Engineer: The target is large ribosomal subunit protein uL22 from Candidatus Gottesmanbacteria: MDYTATIKYIRTSPRKLRLVADAVRALPIERALGALLHVPQAAARPLADAISSAVANAKAKQADVSGLTFKTLEIGGGPVMKRYREVSRGQAHGYKKRMSHIRVVLTDEHKSETVTKRVT

The starting nanobody, numbered sequentially, is: QVKLQESGGGLVQPGESLTLSCAVSVRSFRDFDLGWYRQAPGKQREMVASIFRYGLPYYLDSVKGRFTVSRDNTKNTVKLQMNSLKPEDTAIYYCNAEDLGSRGFPDYWGQGTQVTVSS

Predicted starting complex, target first:
Amino acid sequence: MDYTATIKYIRTSPRKLRLVADAVRALPIERALGALLHVPQAAARPLADAISSAVANAKAKQADVSGLTFKTLEIGGGPVMKRYREVSRGQAHGYKKRMSHIRVVLTDEHKSETVTKRVT
Amino acid sequence: QVKLQESGGGLVQPGESLTLSCAVSVRSFRDFDLGWYRQAPGKQREMVASIFRYGLPYYLDSVKGRFTVSRDNTKNTVKLQMNSLKPEDTAIYYCNAEDLGSRGFPDYWGQGTQVTVSS
Repeated sequence: MDYTATIKYIRTSPRKLRLVADAVRALPIERALGALLHVPQAAARPLADAISSAVANAKAKQADVSGLTFKTLEIGGGPVMKRYREVSRGQAHGYKKRMSHIRVVLTDEHKSETVTKRVT
Repeated sequence: QVKLQESGGGLVQPGESLTLSCAVSVRSFRDFDLGWYRQAPGKQREMVASIFRYGLPYYLDSVKGRFTVSRDNTKNTVKLQMNSLKPEDTAIYYCNAEDLGSRGFPDYWGQGTQVTVSS
């Protein structure tokens, strides 16, 4: 059973989010969330809450949280967009707005390791 | 060691509002996911709303748009603003604090506060 959360329009850049996601993707959920408490980068914050949101979806479906592992922990993002804000007529004041999407899929099964040679 | 105290329950008419508050006595308040659960007589306890440790909220579908959860990390409180109350919202409401970053996912519960919406 898979449990999903997608969090859109995170103001942290995809590069910063991926660095943190890569550091925790292989961990059990409890260890990932604990590790994120000690990550000094601000990117840890939206990632931790996105994971918690997927766990809450699993709890709503009565899943055993202790048995959950990451199936997907991916950062999506559009191109880095140069944005401007009209501060006066005919003027563009340049700034960059970086947006990311976080997609979390949790599973209670380890499908990728057992798929080819096992019956169960 | 961790104590949660709810307040703000009461008797109201349909369409009225209530604000529940929960004071949480713990040193590491900001490390917890916080939430509100409810249980009506003869029913299972259900999650109503949560606010995760960095501020992302989560809501039960039937209360979305009517209820707002918030936290104050300086006062160690979590609040539930309940608007447009319906008789089906009648329940004991419980404050919950959960540490998903610790082994076993320990959580802690308040004593509950009664919310009654007259029919």

Analyst: All structures and binding effects here are computed, not measured, and may be mistaken.

Engineer: What does proline in place of the binder's Phe52 do?

Analyst: It ranks far worse. In CDR2, Phe52 lies against Asp49, Ser52, Ser53 and Ala56 on a target helix, whereas the mutant has no reliable docking position. Proline probably covers too little of that surface and constrains the backbone.

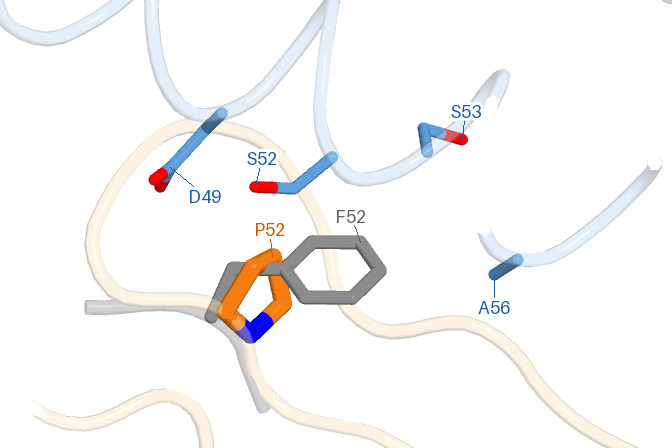
Proline replacing Phe52, overlaid on the earlier pose near target Asp49 and Ala56, with the old side chain gray, the new orange and target residues blue. Each close-up shows one of several predicted models, with close polar atoms joined by dashes; the discussion ignores those that don't recur across predictions.

Engineer: And valine in place of Leu100, in CDR3?

Analyst: Predicted affinity is much lower. Leu100 meets the target's Leu33, but the mutant cannot be placed with confidence. Valine is also hydrophobic, so its shorter reach may be the problem.

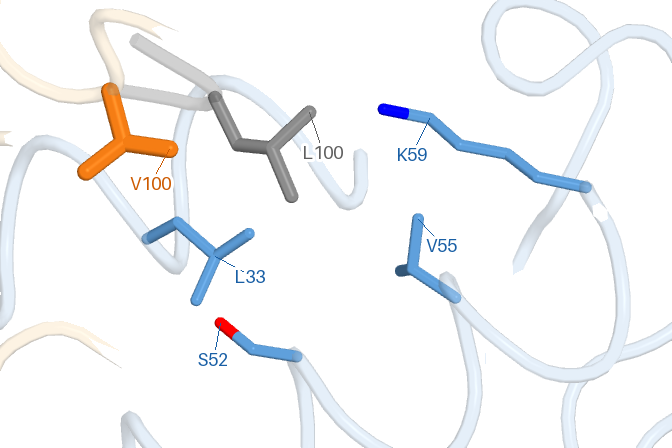
Valine replacing Leu100, near target Leu33 and Val55.

Engineer: How about glycine in place of Tyr54, in CDR2?

Analyst: That is predicted to be very damaging. Tyr54 rests against target Arg45, Ala48 and Asp49, and its backbone hydrogen-bonds to Asp49. No dependable complex emerges with glycine, which removes the ring and probably loosens the loop.

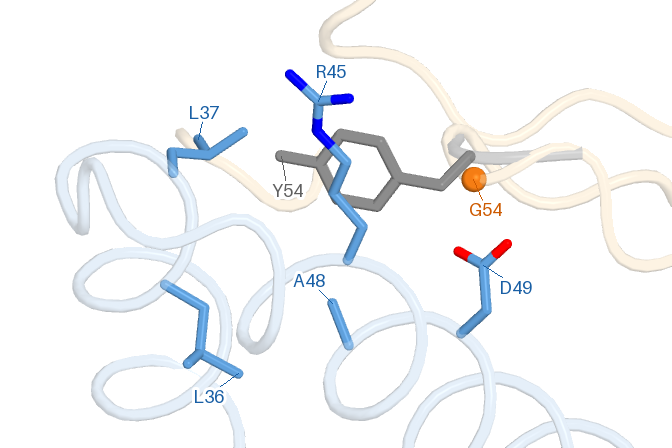
Glycine replacing Tyr54, overlaid on the earlier pose near target Arg45, Ala48 and Asp49.

Engineer: Leucine in place of Tyr54?

Analyst: It also ranks far worse, and its placement is uncertain. Hydrophobic bulk alone seems insufficient, so tyrosine's broad, flat ring may matter.

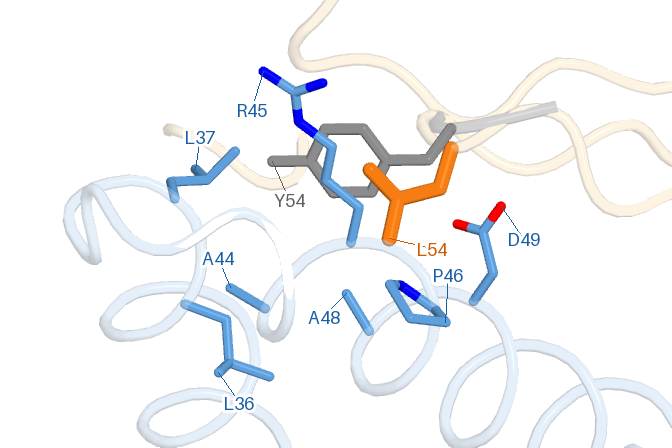
Leucine replacing Tyr54, overlaid on the earlier pose near target Leu37, Arg45 and Asp49.

Engineer: What about phenylalanine in place of Leu56, in CDR2?

Analyst: Predicted affinity is lower. Like leucine, it touches target Ile7 and Asp49 and keeps the backbone hydrogen bond to Asp49. However, the binder's Leu100, Arg103 and Phe105 lose their packing with target Leu33, Glu30 and Val65, respectively. The larger ring may shift how the nanobody sits.

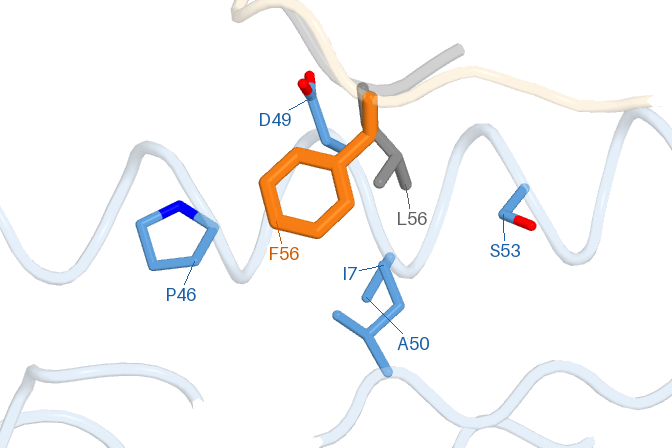
Phenylalanine replacing Leu56, near target Ile7 and Asp49.

Engineer: Suppose we combine glutamine in place of Tyr54 with phenylalanine in place of Leu100.

Analyst: The pair ranks far worse, with no trustworthy binding arrangement. Glutamine lacks the ring that lay along the target's Arg45 and Ala48, while phenylalanine may crowd its Leu33. Their effects cannot be separated.

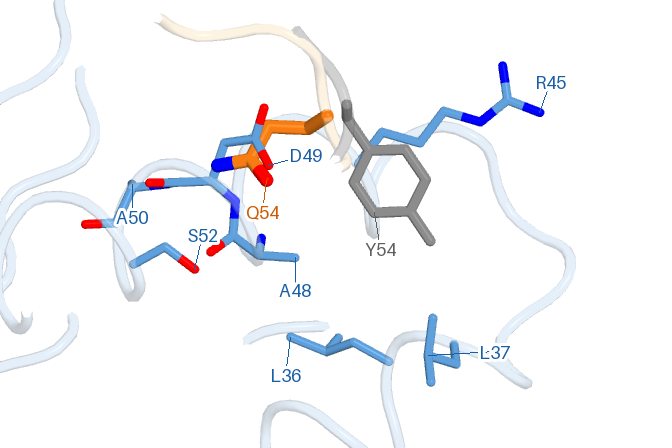
Glutamine replacing Tyr54, overlaid on the earlier pose near target Arg45, Ala48 and Asp49.

Engineer: Leucine in place of Tyr58, in CDR2?

Analyst: The mutation is predicted to be highly damaging. Tyr58 contacts target Ala56 and Asn57 and hydrogen-bonds to the latter. Leucine offers neither ring nor hydroxyl, which may explain why the mutant finds no settled position.

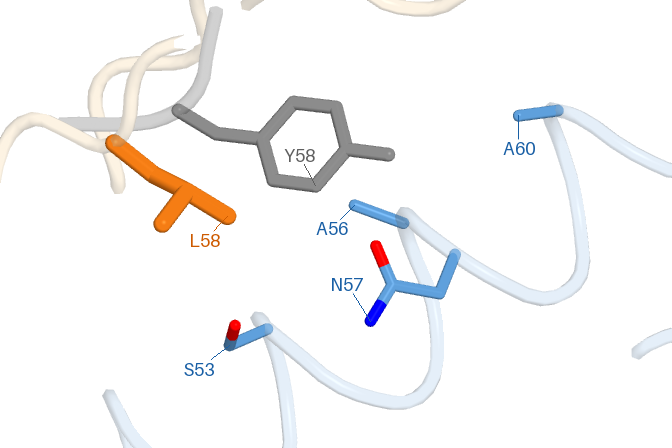
Leucine replacing Tyr58, near target Ala56 and Asn57.

Engineer: What happens with aspartate in place of Arg103, in CDR3?

Analyst: Predicted affinity is far lower. Arg103 leans on the target's Glu30 and makes a backbone hydrogen bond to it, while the mutant's docking is unresolved. Placing a negative charge beside that glutamate plausibly causes repulsion.

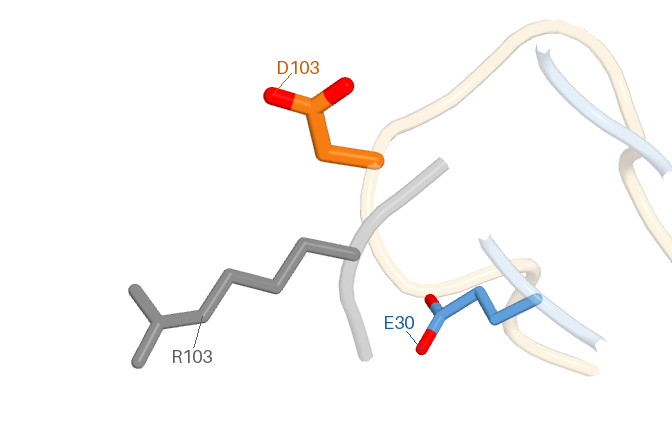
Aspartate replacing Arg103, near target Glu30.

Engineer: And leucine in place of Phe52, together with aspartate in place of Leu100?

Analyst: This mutant ranks far worse and yields no credible complex. It gives up the ring against the target helix and puts a charge where leucine met the target's hydrophobic Leu33. Either could be responsible.

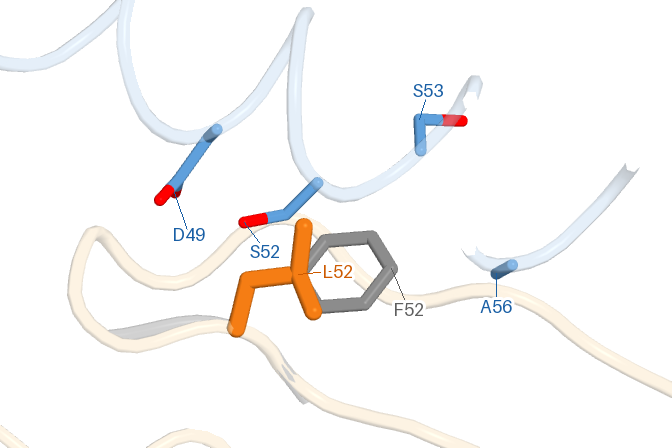
Leucine replacing Phe52, overlaid on the earlier pose near target Asp49, Ser53 and Ala56.

Engineer: Isoleucine in place of Leu56?

Analyst: Predicted affinity is much lower. Packing and backbone bonding to target Asp49 survive, but the Ile7 contact disappears, along with the same CDR3 contacts lost with phenylalanine. Isoleucine branches closer to the backbone, so leucine's particular shape seems to suit this spot.

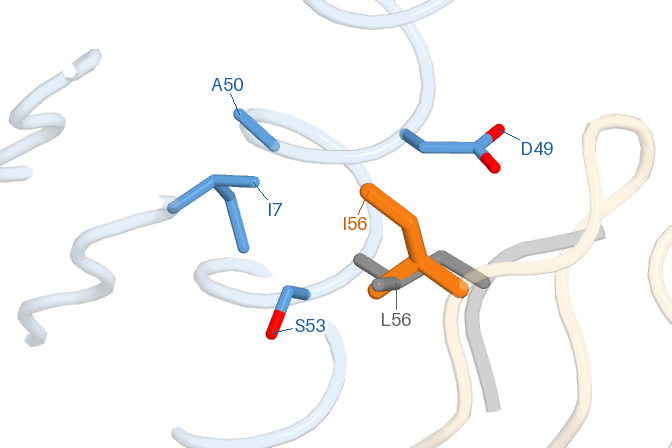
Isoleucine replacing Leu56, near target Ile7 and Asp49.

Engineer: How does arginine in place of Ser102, in CDR3, fare?

Analyst: It ranks better and becomes the incumbent, so Arg102 carries forward. Serine and arginine both only graze the target's Glu30, and the binder's Arg103 stops packing against that residue. Extra positive charge near the glutamate might help, but the contacts do not explain the gain.

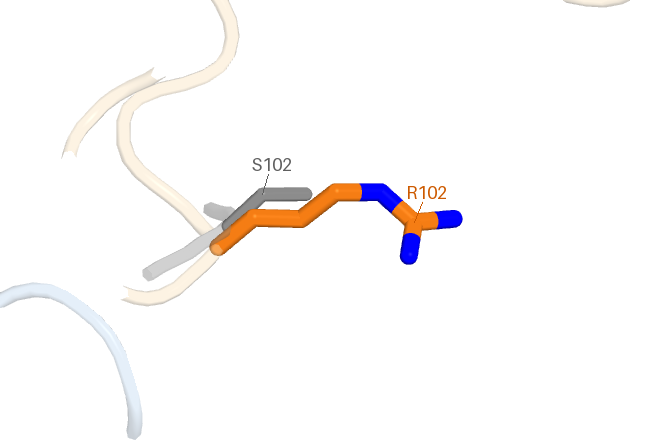
Arginine replacing Ser102, with no target residue close enough to be drawn.

Engineer: On that incumbent, what about tyrosine in place of Phe52 plus valine in place of Leu100?

Analyst: The combination is predicted to be very damaging, and its docking is unreliable. In the incumbent, Leu100 reaches target Leu33, Ser52 and Val55. Valine alone fared badly in the starting design, so it could account for this, leaving the effect of tyrosine's added hydroxyl unknown.

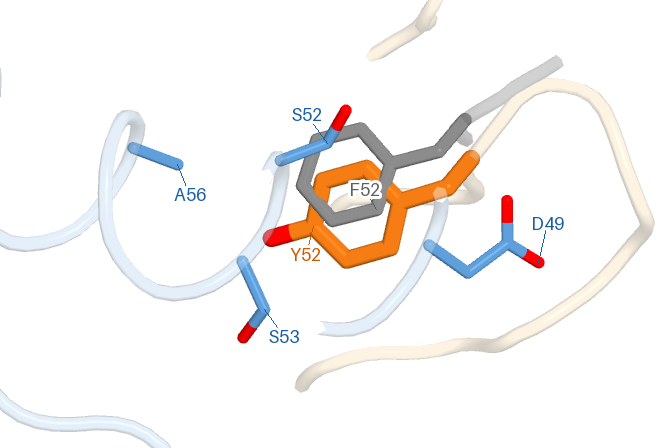
Tyrosine replacing Phe52, near target Asp49, Ser52, Ser53 and Ala56.

Engineer: Isoleucine in place of Tyr58?

Analyst: It ranks far worse than the incumbent. Tyrosine packs against and hydrogen-bonds to both target Asn57 and Ala56, the latter through Ala56's backbone, whereas isoleucine touches only Ser53. The binder's framework Met47 also loses target Ala56 and Lys59. A new backbone hydrogen bond from binder Gly104 to target Glu30 apparently cannot compensate.

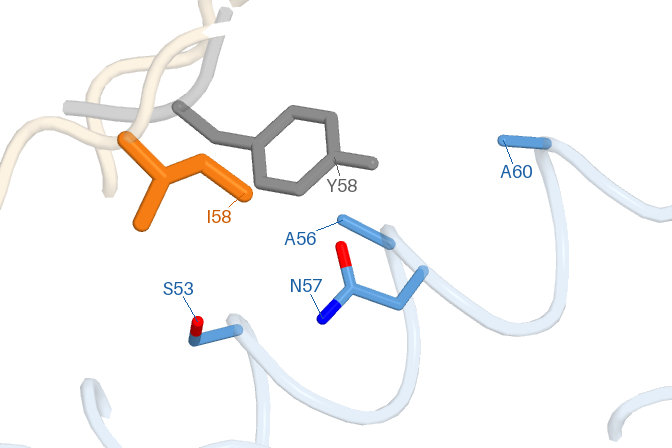
Isoleucine replacing Tyr58, near target Ser53, Ala56 and Asn57.

Engineer: And asparagine in place of Gly101, in CDR3?

Analyst: Predicted affinity is far lower, with no convincing fit. Gly101 only brushes target Glu30, Leu33 and Gly34. There may be no room for a side chain, or the loop may need glycine's flexibility.

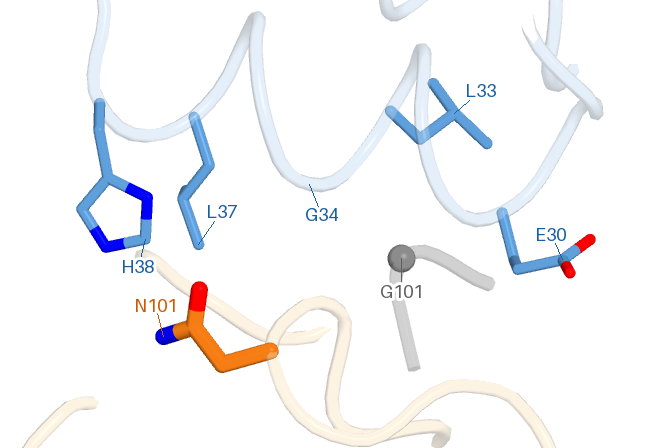
Asparagine replacing Gly101, overlaid on the earlier pose near target Glu30, Leu33 and Gly34.

Engineer: Proline in place of Arg53, in CDR2?

Analyst: That ranks far worse. Arg53 rests on the target's Leu37, while the mutant cannot be positioned reliably. Proline lacks a backbone hydrogen-bond donor and may distort the loop that holds the target's Asp49.

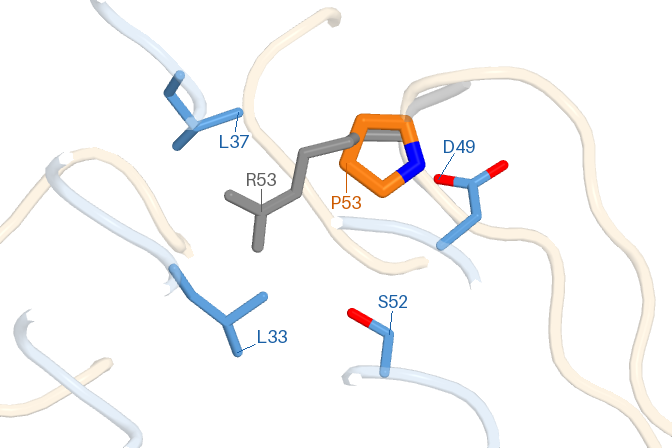
Proline replacing Arg53, near target Leu37 and Asp49.

Engineer: What about phenylalanine in place of Tyr58, with glycine in place of Phe105 in CDR3?

Analyst: Together they are predicted to be severely damaging, leaving the binding arrangement uncertain. One removes the hydroxyl available to target Ala56 and Asn57, and the other removes a ring touching target Glu30, Val65 and Ser66. This does not show which loss matters more.

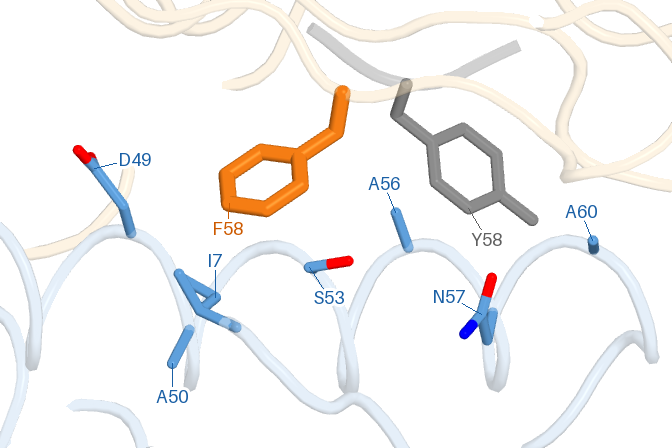
Phenylalanine replacing Tyr58, near target Ala56 and Asn57.

Engineer: And leucine in place of Asp31, in CDR1, with threonine in place of Arg53?

Analyst: The pair is predicted to be advantageous, and both mutations join the incumbent. Asp31 touched the target's Leu37, but Leu31 has no persistent contact. Thr53 keeps arginine's contact with Leu37 and adds a backbone hydrogen bond to target Asp49. The binder's Tyr54 and Leu100 now reach Leu37 too, and its Gly104 gains a backbone hydrogen bond to target Glu30. The smaller threonine may let its neighbors close in, though neither mutation can be credited alone.

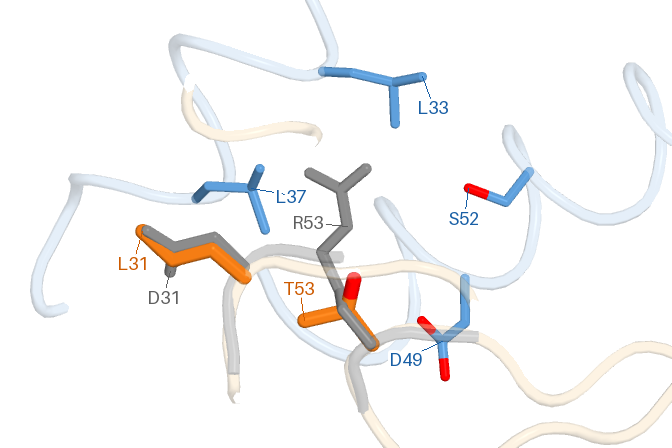
Threonine replacing Arg53 and leucine replacing Asp31, with target Leu33, Leu37, Asp49 and Ser52.

Engineer: Which design comes out best overall?

Analyst: This incumbent, carrying Leu31, Thr53 and Arg102. It ranks far better than the start and has a confidently predicted interface: QVKLQESGGGLVQPGESLTLSCAVSVRSFRLFDLGWYRQAPGKQREMVASIFTYGLPYYLDSVKGRFTVSRDNTKNTVKLQMNSLKPEDTAIYYCNAEDLGRRGFPDYWGQGTQVTVSS

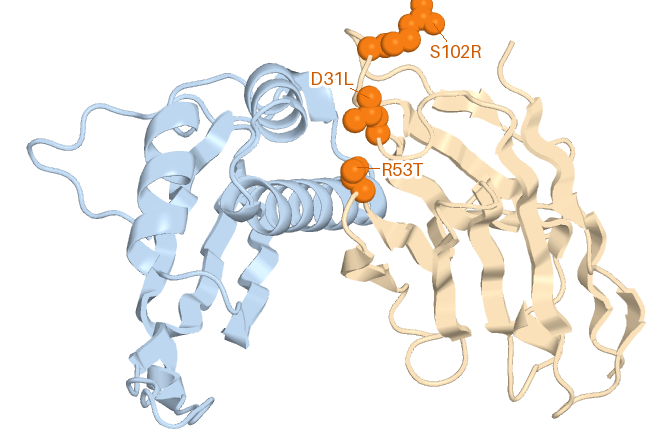
The final complex, with the target pale blue, the binder pale orange and side chains that differ from the start as orange spheres.

Engineer: So what does this target want from a binder?

Analyst: The predictions favor a CDR2 fitted closely to the target helix, with the backbone of binder residues 53 to 56 hydrogen-bonding to target Asp49. They favor aromatic Phe52 and Tyr54 along that helix, Leu56 against target Ile7, and Tyr58 offering a ring and hydroxyl to target Asn57. Binder Thr53, Tyr54 and Leu100 share the target's hydrophobic Leu37.

In CDR3, they favor glycine at 101 and arginines at 102 and 103, with Gly104's backbone bonding to target Glu30 and Phe105 covering Glu30 and Leu33. The binder's Glu98 forms a salt bridge with target Lys59, its Met47 touches Ala56 and Lys59, and its Asp33 hydrogen-bonds to target Ser52 despite sitting near the like-charged Asp49. Those binder positions remain untested.

The predictions argue against proline at 52 or 53, stripping CDR2 of its rings, negative charge near target Glu30, and treating hydrophobic side chains as interchangeable at 56 or 100.